The binder covered a surface of an Imm45 family immunity protein from an unclassified Variovorax, formed by a short helical stretch, a piece of strand and the neighbouring loops. This surface mixed aromatic and aliphatic side chains with charged ones and with exposed backbone. The target sequence may represent one domain of the protein.

Target sequence: MEFWKKLNDYSNEYVKCGAVLRVPSVEKNRENWYREDIVDLMVFYAGAAFKDAACGLICISGHKAGRINATFPLESGDGNGNGLRRDWLISNWNRWVYMEGDINDVWIRDPEPVQSMPSVFLEKRD

The starting design was an 85-residue minibinder: SDEEAIEAKVMAMLEDAVKEARKSGYFDRFGDPDDSEAEKAQLLQRVMYQYRDKLSPEEEAALKRVLRKLKKNPDALKRVLSLRQ

On the target, Asn94 to Val97 were helical, Asn69 to Thr71 lay in a strand, and Phe50, Asp52, Lys64, Arg67, Ile68 and Tyr98 to Glu100 sat in loops. The binder faced them with its second and third helices and the loop preceding helix 2. All structures were computed, and every effect on binding was inferred from those models rather than measured. Each mutant was compared with the parent sequence, meaning the best design up to that point.

## Mutant 1: Glu39

Changing glutamate 39 to valine, in binder helix 2, was predicted to be strongly deleterious. Glu39 had formed a salt bridge with target Lys64. The mutant could not be placed on the target with confidence, so its contacts were unknown. Valine has no charge to offer a lysine, and its branched side chain is less suited to a helix, so either property may have contributed. Glu39 stayed.

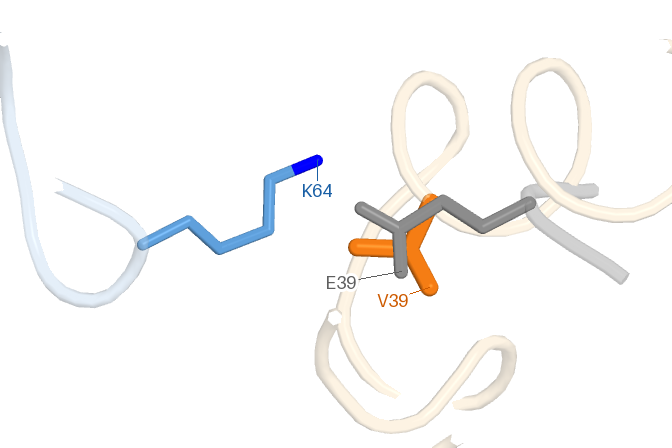
Glutamate 39 to valine near target Lys64, with the old side chain in gray, the new one in orange and target residues in blue. In every panel, a dashed line is a polar contact in that particular model; a bond that most other predictions lack is treated as absent in the text.

## Mutant 2: Gln45

The edit of glutamine 45 to methionine, also in helix 2, was predicted to be beneficial. Gln45 had lain against target Arg95 and Met99 and hydrogen bonded to the backbone of Asn94. Methionine gave up the hydrogen bond but kept both neighbours, and binder Glu60 now packed against Arg95 as well. A flexible, nonpolar chain probably suited the methionine and the aliphatic stem of the arginine better than an amide did. This mutant became the parent sequence.

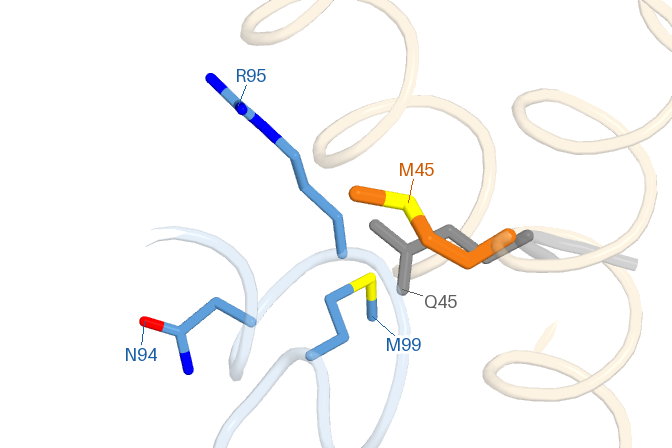
Glutamine 45 to methionine, with target Asn94, Arg95 and Met99.

## Mutant 3: Gln42

Glutamine 42 to threonine was predicted to be neutral. From helix 2, Gln42 had hydrogen bonded to the backbone of target Arg95 and Met99 while resting against Val97, Tyr98 and Met99. The shorter threonine retained only the Tyr98 contact and the bond to Met99. Elsewhere, binder Lys64 lost touch with Met99, and binder Asp34 gained a salt bridge to target Arg67. That gain may have offset the losses, or the surviving contacts may have been the important ones. The edit was not carried forward.

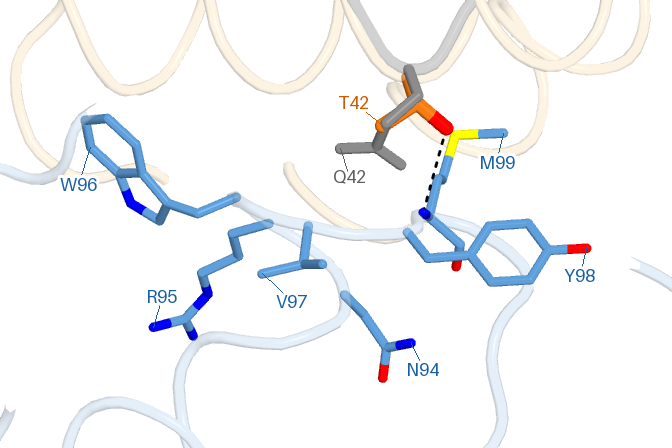
Glutamine 42 to threonine beside the target stretch from Asn94 to Met99.

## Mutant 4: Tyr49

A beneficial effect was predicted for tyrosine 49 to phenylalanine, further along helix 2. Both rings packed against target Arg95 and Trp96, so the contacts did not account for the difference. The edit removed only a hydroxyl, which had formed no hydrogen bond to the target. One possibility is that this polar group lost access to water on binding and received nothing in return. Phe49 joined Met45 in the parent sequence.

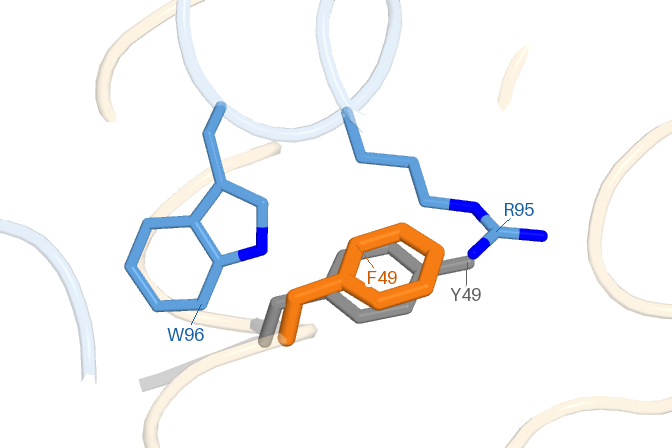
Tyrosine 49 to phenylalanine, with target Arg95 and Trp96.

## Mutant 5: Met45

Replacing methionine 45 with tyrosine was predicted to be strongly deleterious. The tyrosine still touched target Arg95 and Met99 and also reached Asn94, but binder Glu60 no longer packed against Arg95. Touching more of the target was therefore no guarantee of a better model. A rigid ring with a polar tip probably fitted this space less well than a slender chain, and may have disturbed the arrangement around Arg95. Met45 was retained.

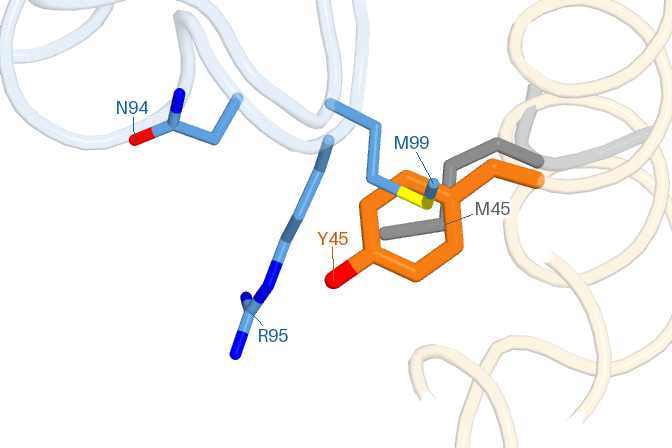
Methionine 45 to tyrosine, with target Asn94, Arg95 and Met99.

## Mutant 6: Phe30

In the binder loop before helix 2, phenylalanine 30 to glutamine was predicted to be beneficial. The ring had covered target Phe50, Ile68, Ala70 and Thr71. Glutamine kept the Ala70 contact and hydrogen bonded to Thr71. Its binder neighbour Arg29, which had only leaned on Phe50, gained a salt bridge to target Asp52 and its own hydrogen bond to Thr71. Removing the ring seems to have made room for a polar network that outweighed the lost hydrophobic packing. Gln30 entered the parent sequence.

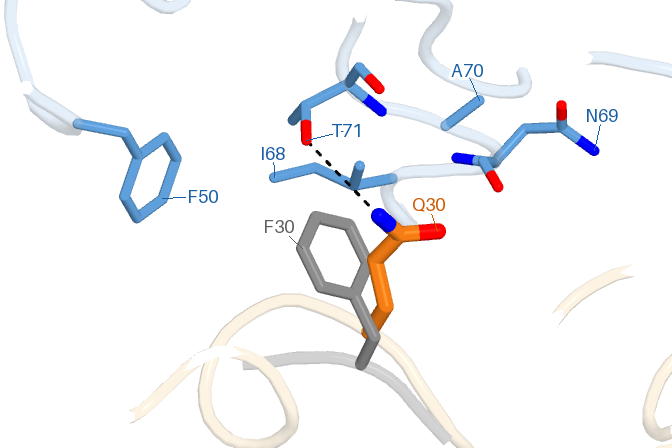
Phenylalanine 30 to glutamine, with target Phe50 and Ile68 to Thr71.

## Mutant 7: Arg29

The adjacent loop edit, arginine 29 to valine, was predicted to be deleterious. Valine preserved the contact with target Phe50 but could supply neither the salt bridge to Asp52 nor the hydrogen bond to Thr71. This suggested that the long reach and charged tip of arginine contributed something that nonpolar contact alone could not replace. The parent sequence kept Arg29.

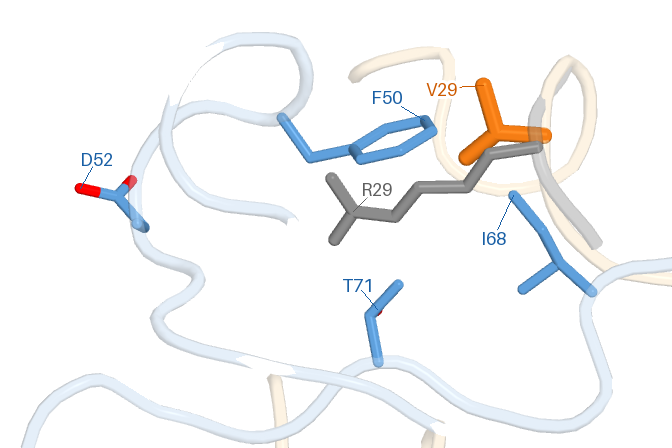
Arginine 29 to valine, with target Phe50, Asp52, Ile68 and Thr71.

## Mutant 8: Arg46

For arginine 46 to lysine, in helix 2, the prediction was strongly deleterious. Arg46 had hydrogen bonded to the backbone of target Asn69 and Trp96 and lain against Ala70 and Trp96. Lysine kept the Asn69 bond and the Trp96 packing but lost the rest. The binder loop also changed: Arg29 let go of Asp52 and Thr71, and Gln30 left Ala70.

Since the charge was unchanged, shape and hydrogen bonding were the likely cause. A flat guanidinium group can donate bonds in several directions and so span the target's strand and helical stretch, which a compact amine does less readily. Arg46 remained.

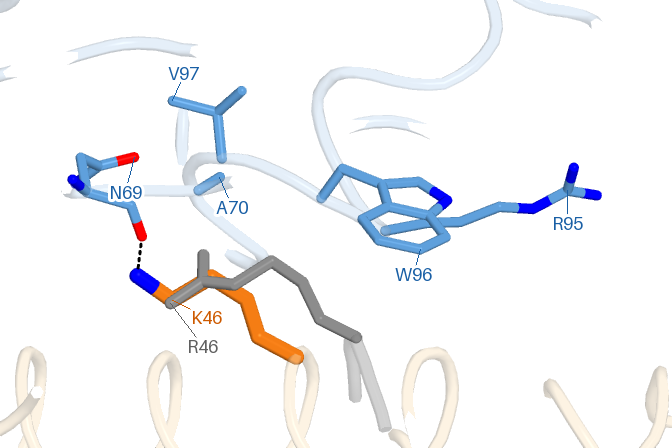
Arginine 46 to lysine, with target Asn69, Ala70, Arg95, Trp96 and Val97.

## Mutant 9: Lys19

Lysine 19 to arginine, in binder helix 1, was predicted to be neutral. Neither side chain made a lasting contact with the target. Exchanging one long, positive residue for another away from the interface presumably left the complex much as it was, and the edit was not adopted.

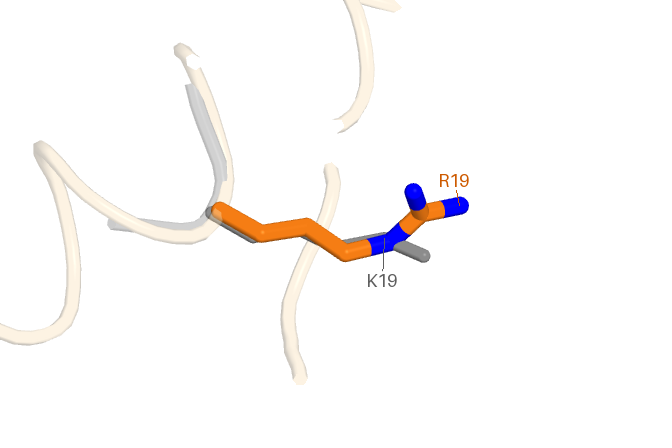
Lysine 19 to arginine, with no target residue close enough to be drawn.

## Mutant 10: Glu60

A strongly deleterious effect was predicted when glutamate 60, in helix 3, was changed to valine. Glu60 had packed against target Arg95 and formed a salt bridge with it, whereas valine only grazed that residue. With binder Met45 and Phe49 also lying against Arg95, the edit probably left a partly covered positive charge without its partner. Glu60 stayed in the parent sequence.

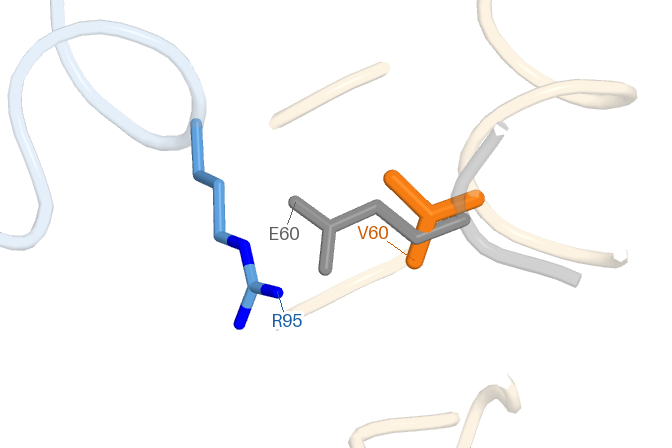
Glutamate 60 to valine, with target Arg95.

## Mutant 11: Gln42

Glutamine 42 to glutamate was predicted to be strongly deleterious. The glutamate kept its contacts with target Tyr98 and Met99, lost those with Arg95 and Val97, touched Val26 and hydrogen bonded to the backbone of Glu100. Binder Ser36 gained a hydrogen bond to target Glu27, and Arg46 one to the Val97 backbone. However, binder Glu39 now lay close to the like charge of Glu27, Arg29 lost Asp52 and Thr71, and Gln30 lost its bond to Thr71.

Threonine had been tolerated here despite making fewer contacts, so the added charge was the likelier problem. Unlike glutamine or threonine, a charged glutamate side chain cannot donate a hydrogen bond to a backbone carbonyl, and the binder appeared to have shifted to accommodate it. Gln42 was kept.

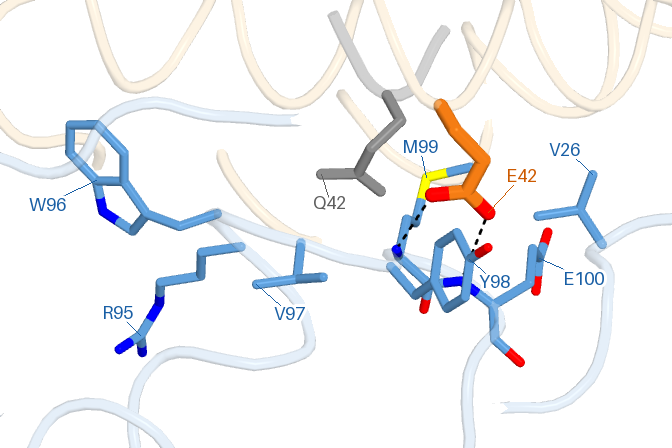
Glutamine 42 to glutamate, with target Val26 and Arg95 to Glu100.

## Mutant 12: Glu60

Changing glutamate 60 to proline was predicted to be deleterious. Like valine, proline made only marginal contact with target Arg95 and could not form the salt bridge. Proline can strain a helix, yet the predicted penalty was smaller than for valine, a difference the contacts did not explain. The shared loss of the acidic side chain was the simplest reason that both fell behind the parent sequence, which stood unchanged.

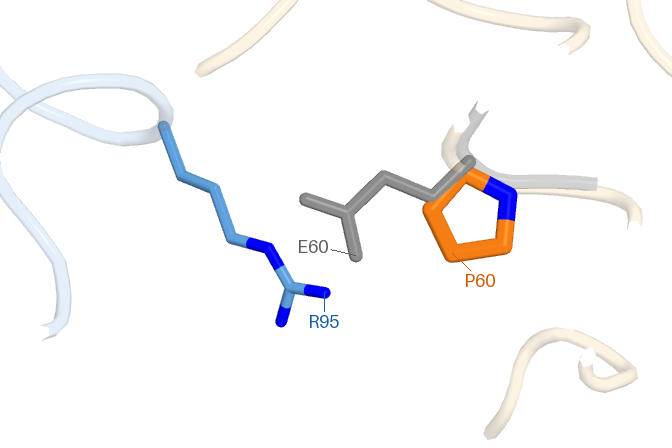
Glutamate 60 to proline, with target Arg95.

## Mutant 13: Gln50

In helix 2, glutamine 50 to arginine was predicted to be deleterious. Gln50 had simply rested on target Trp96. Arginine kept that contact and added hydrogen bonds to the backbone of Asp52 and to the backbone and side chain of Thr71, while binder Arg46 gained a bond to the Val97 backbone. In exchange, binder Arg29 lost both Asp52 and Thr71, and Gln30 lost Ala70. The two arginines apparently competed for the same partners, with the newcomer displacing a more useful arrangement. The edit was dropped.

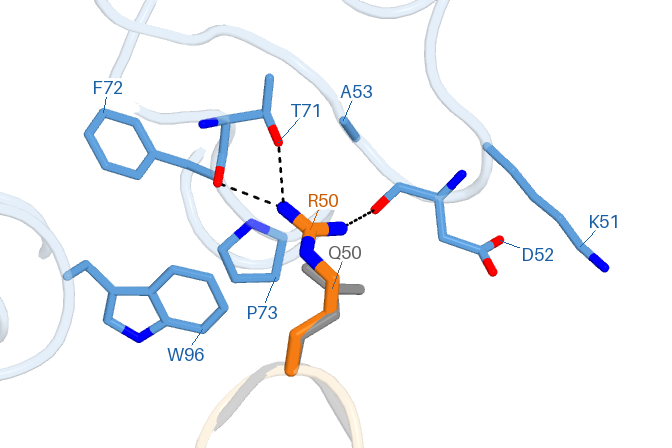
Glutamine 50 to arginine, with target Lys51 to Ala53, Thr71 to Pro73 and Trp96.

## Mutant 14: Asp32

The prediction for aspartate 32 to asparagine, in the binder loop, was neutral. Asparagine still lay against target Arg67 but no longer formed a salt bridge with it. Binder Arg29 lost its hydrogen bond to Thr71, while Gln50 gained one to target Asp52 and Arg46 one to the Val97 backbone. Either these changes balanced out or the salt bridge had contributed little. Asp32 remained in the parent sequence.

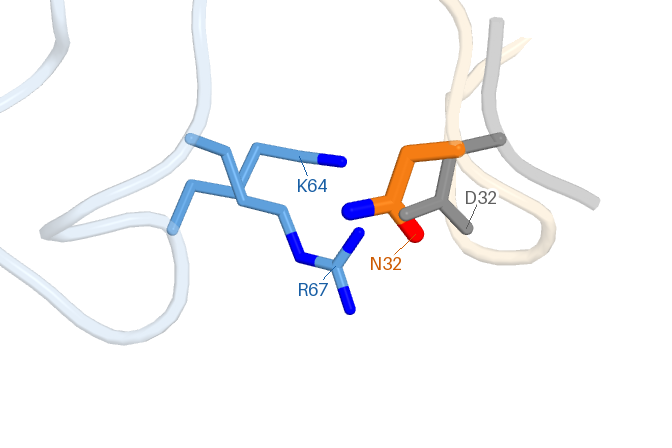
Aspartate 32 to asparagine, with target Lys64 and Arg67.

## Mutant 15: Phe49

Phenylalanine 49 to tyrosine, which restored the starting residue, was predicted to be deleterious. The ring again sat against target Arg95 and Trp96, but binder Glu60 lost its packing against Arg95. Together with mutant 4, this showed the same predicted preference with either residue at position 30, supporting the idea that the hydroxyl fitted poorly near Arg95. Phe49 was retained.

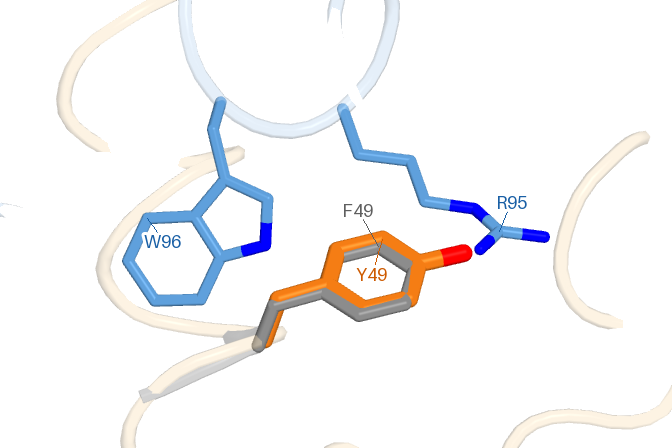
Phenylalanine 49 to tyrosine, with target Arg95 and Trp96.

## Mutant 16: Arg29

Arginine 29 to tyrosine was predicted to be deleterious. The ring packed against target Phe50, but the salt bridge to Asp52 and the hydrogen bond to Thr71 disappeared. A large aromatic residue thus lost the same interactions as the small valine had, which pointed to the charged tip of arginine rather than its bulk. The edit was not kept.

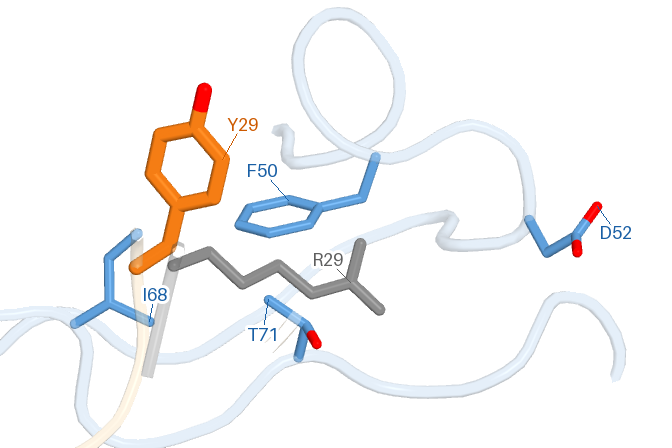
Arginine 29 to tyrosine, with target Phe50, Asp52, Ile68 and Thr71.

## The resulting design

The best design overall was mutant 6, which combined glutamine 45 to methionine, tyrosine 49 to phenylalanine and phenylalanine 30 to glutamine. It was predicted to be a large improvement on the starting design, and its interface was modelled with confidence.

Final sequence: SDEEAIEAKVMAMLEDAVKEARKSGYFDRQGDPDDSEAEKAQLLMRVMFQYRDKLSPEEEAALKRVLRKLKKNPDALKRVLSLRQ

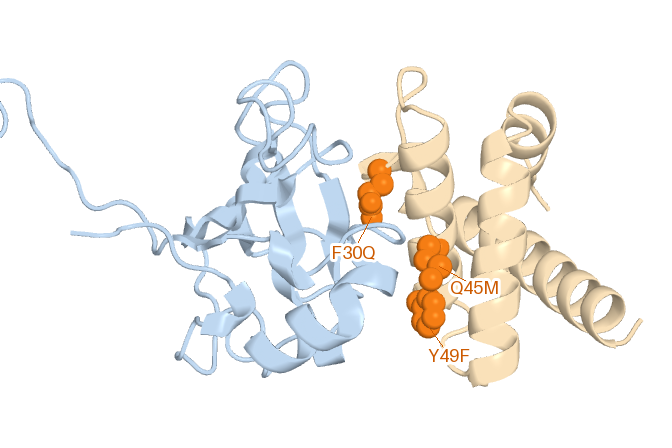
The whole final complex, with the target in pale blue, the binder in pale orange and the side chains that differ from the start as orange spheres.

## What the target favored

The predictions favored a binder that surrounded target Arg95 with a flexible nonpolar residue at position 45, a plain aromatic ring at 49 and an acid at 60. Tyrosine was disfavored at both 45 and 49. Binder position 46 called for arginine to link the backbone of target Asn69 and Trp96, and lysine was a poor substitute. Position 42 suited an uncharged polar residue, glutamine or threonine, rather than glutamate.

In the binder loop, the models preferred arginine at 29 and glutamine at 30, engaging target Asp52 and Thr71, without a competing arginine at 50. Glutamate at 39, opposite target Lys64, appeared worth keeping, although that rested on one mutant with an uncertain structure. The charge at binder position 32 was dispensable, and a conservative edit at 19 made no appreciable difference. Binder Asp35 also paired with target Lys64, and on helix 3, Lys64 and Leu67 lay against target Met99 while Arg68 and Lys71 paired with Glu100, but none of these was tested. Across the surface, the predictions argued against edits that gained local contacts at the expense of the polar networks around target Arg95 and Asp52.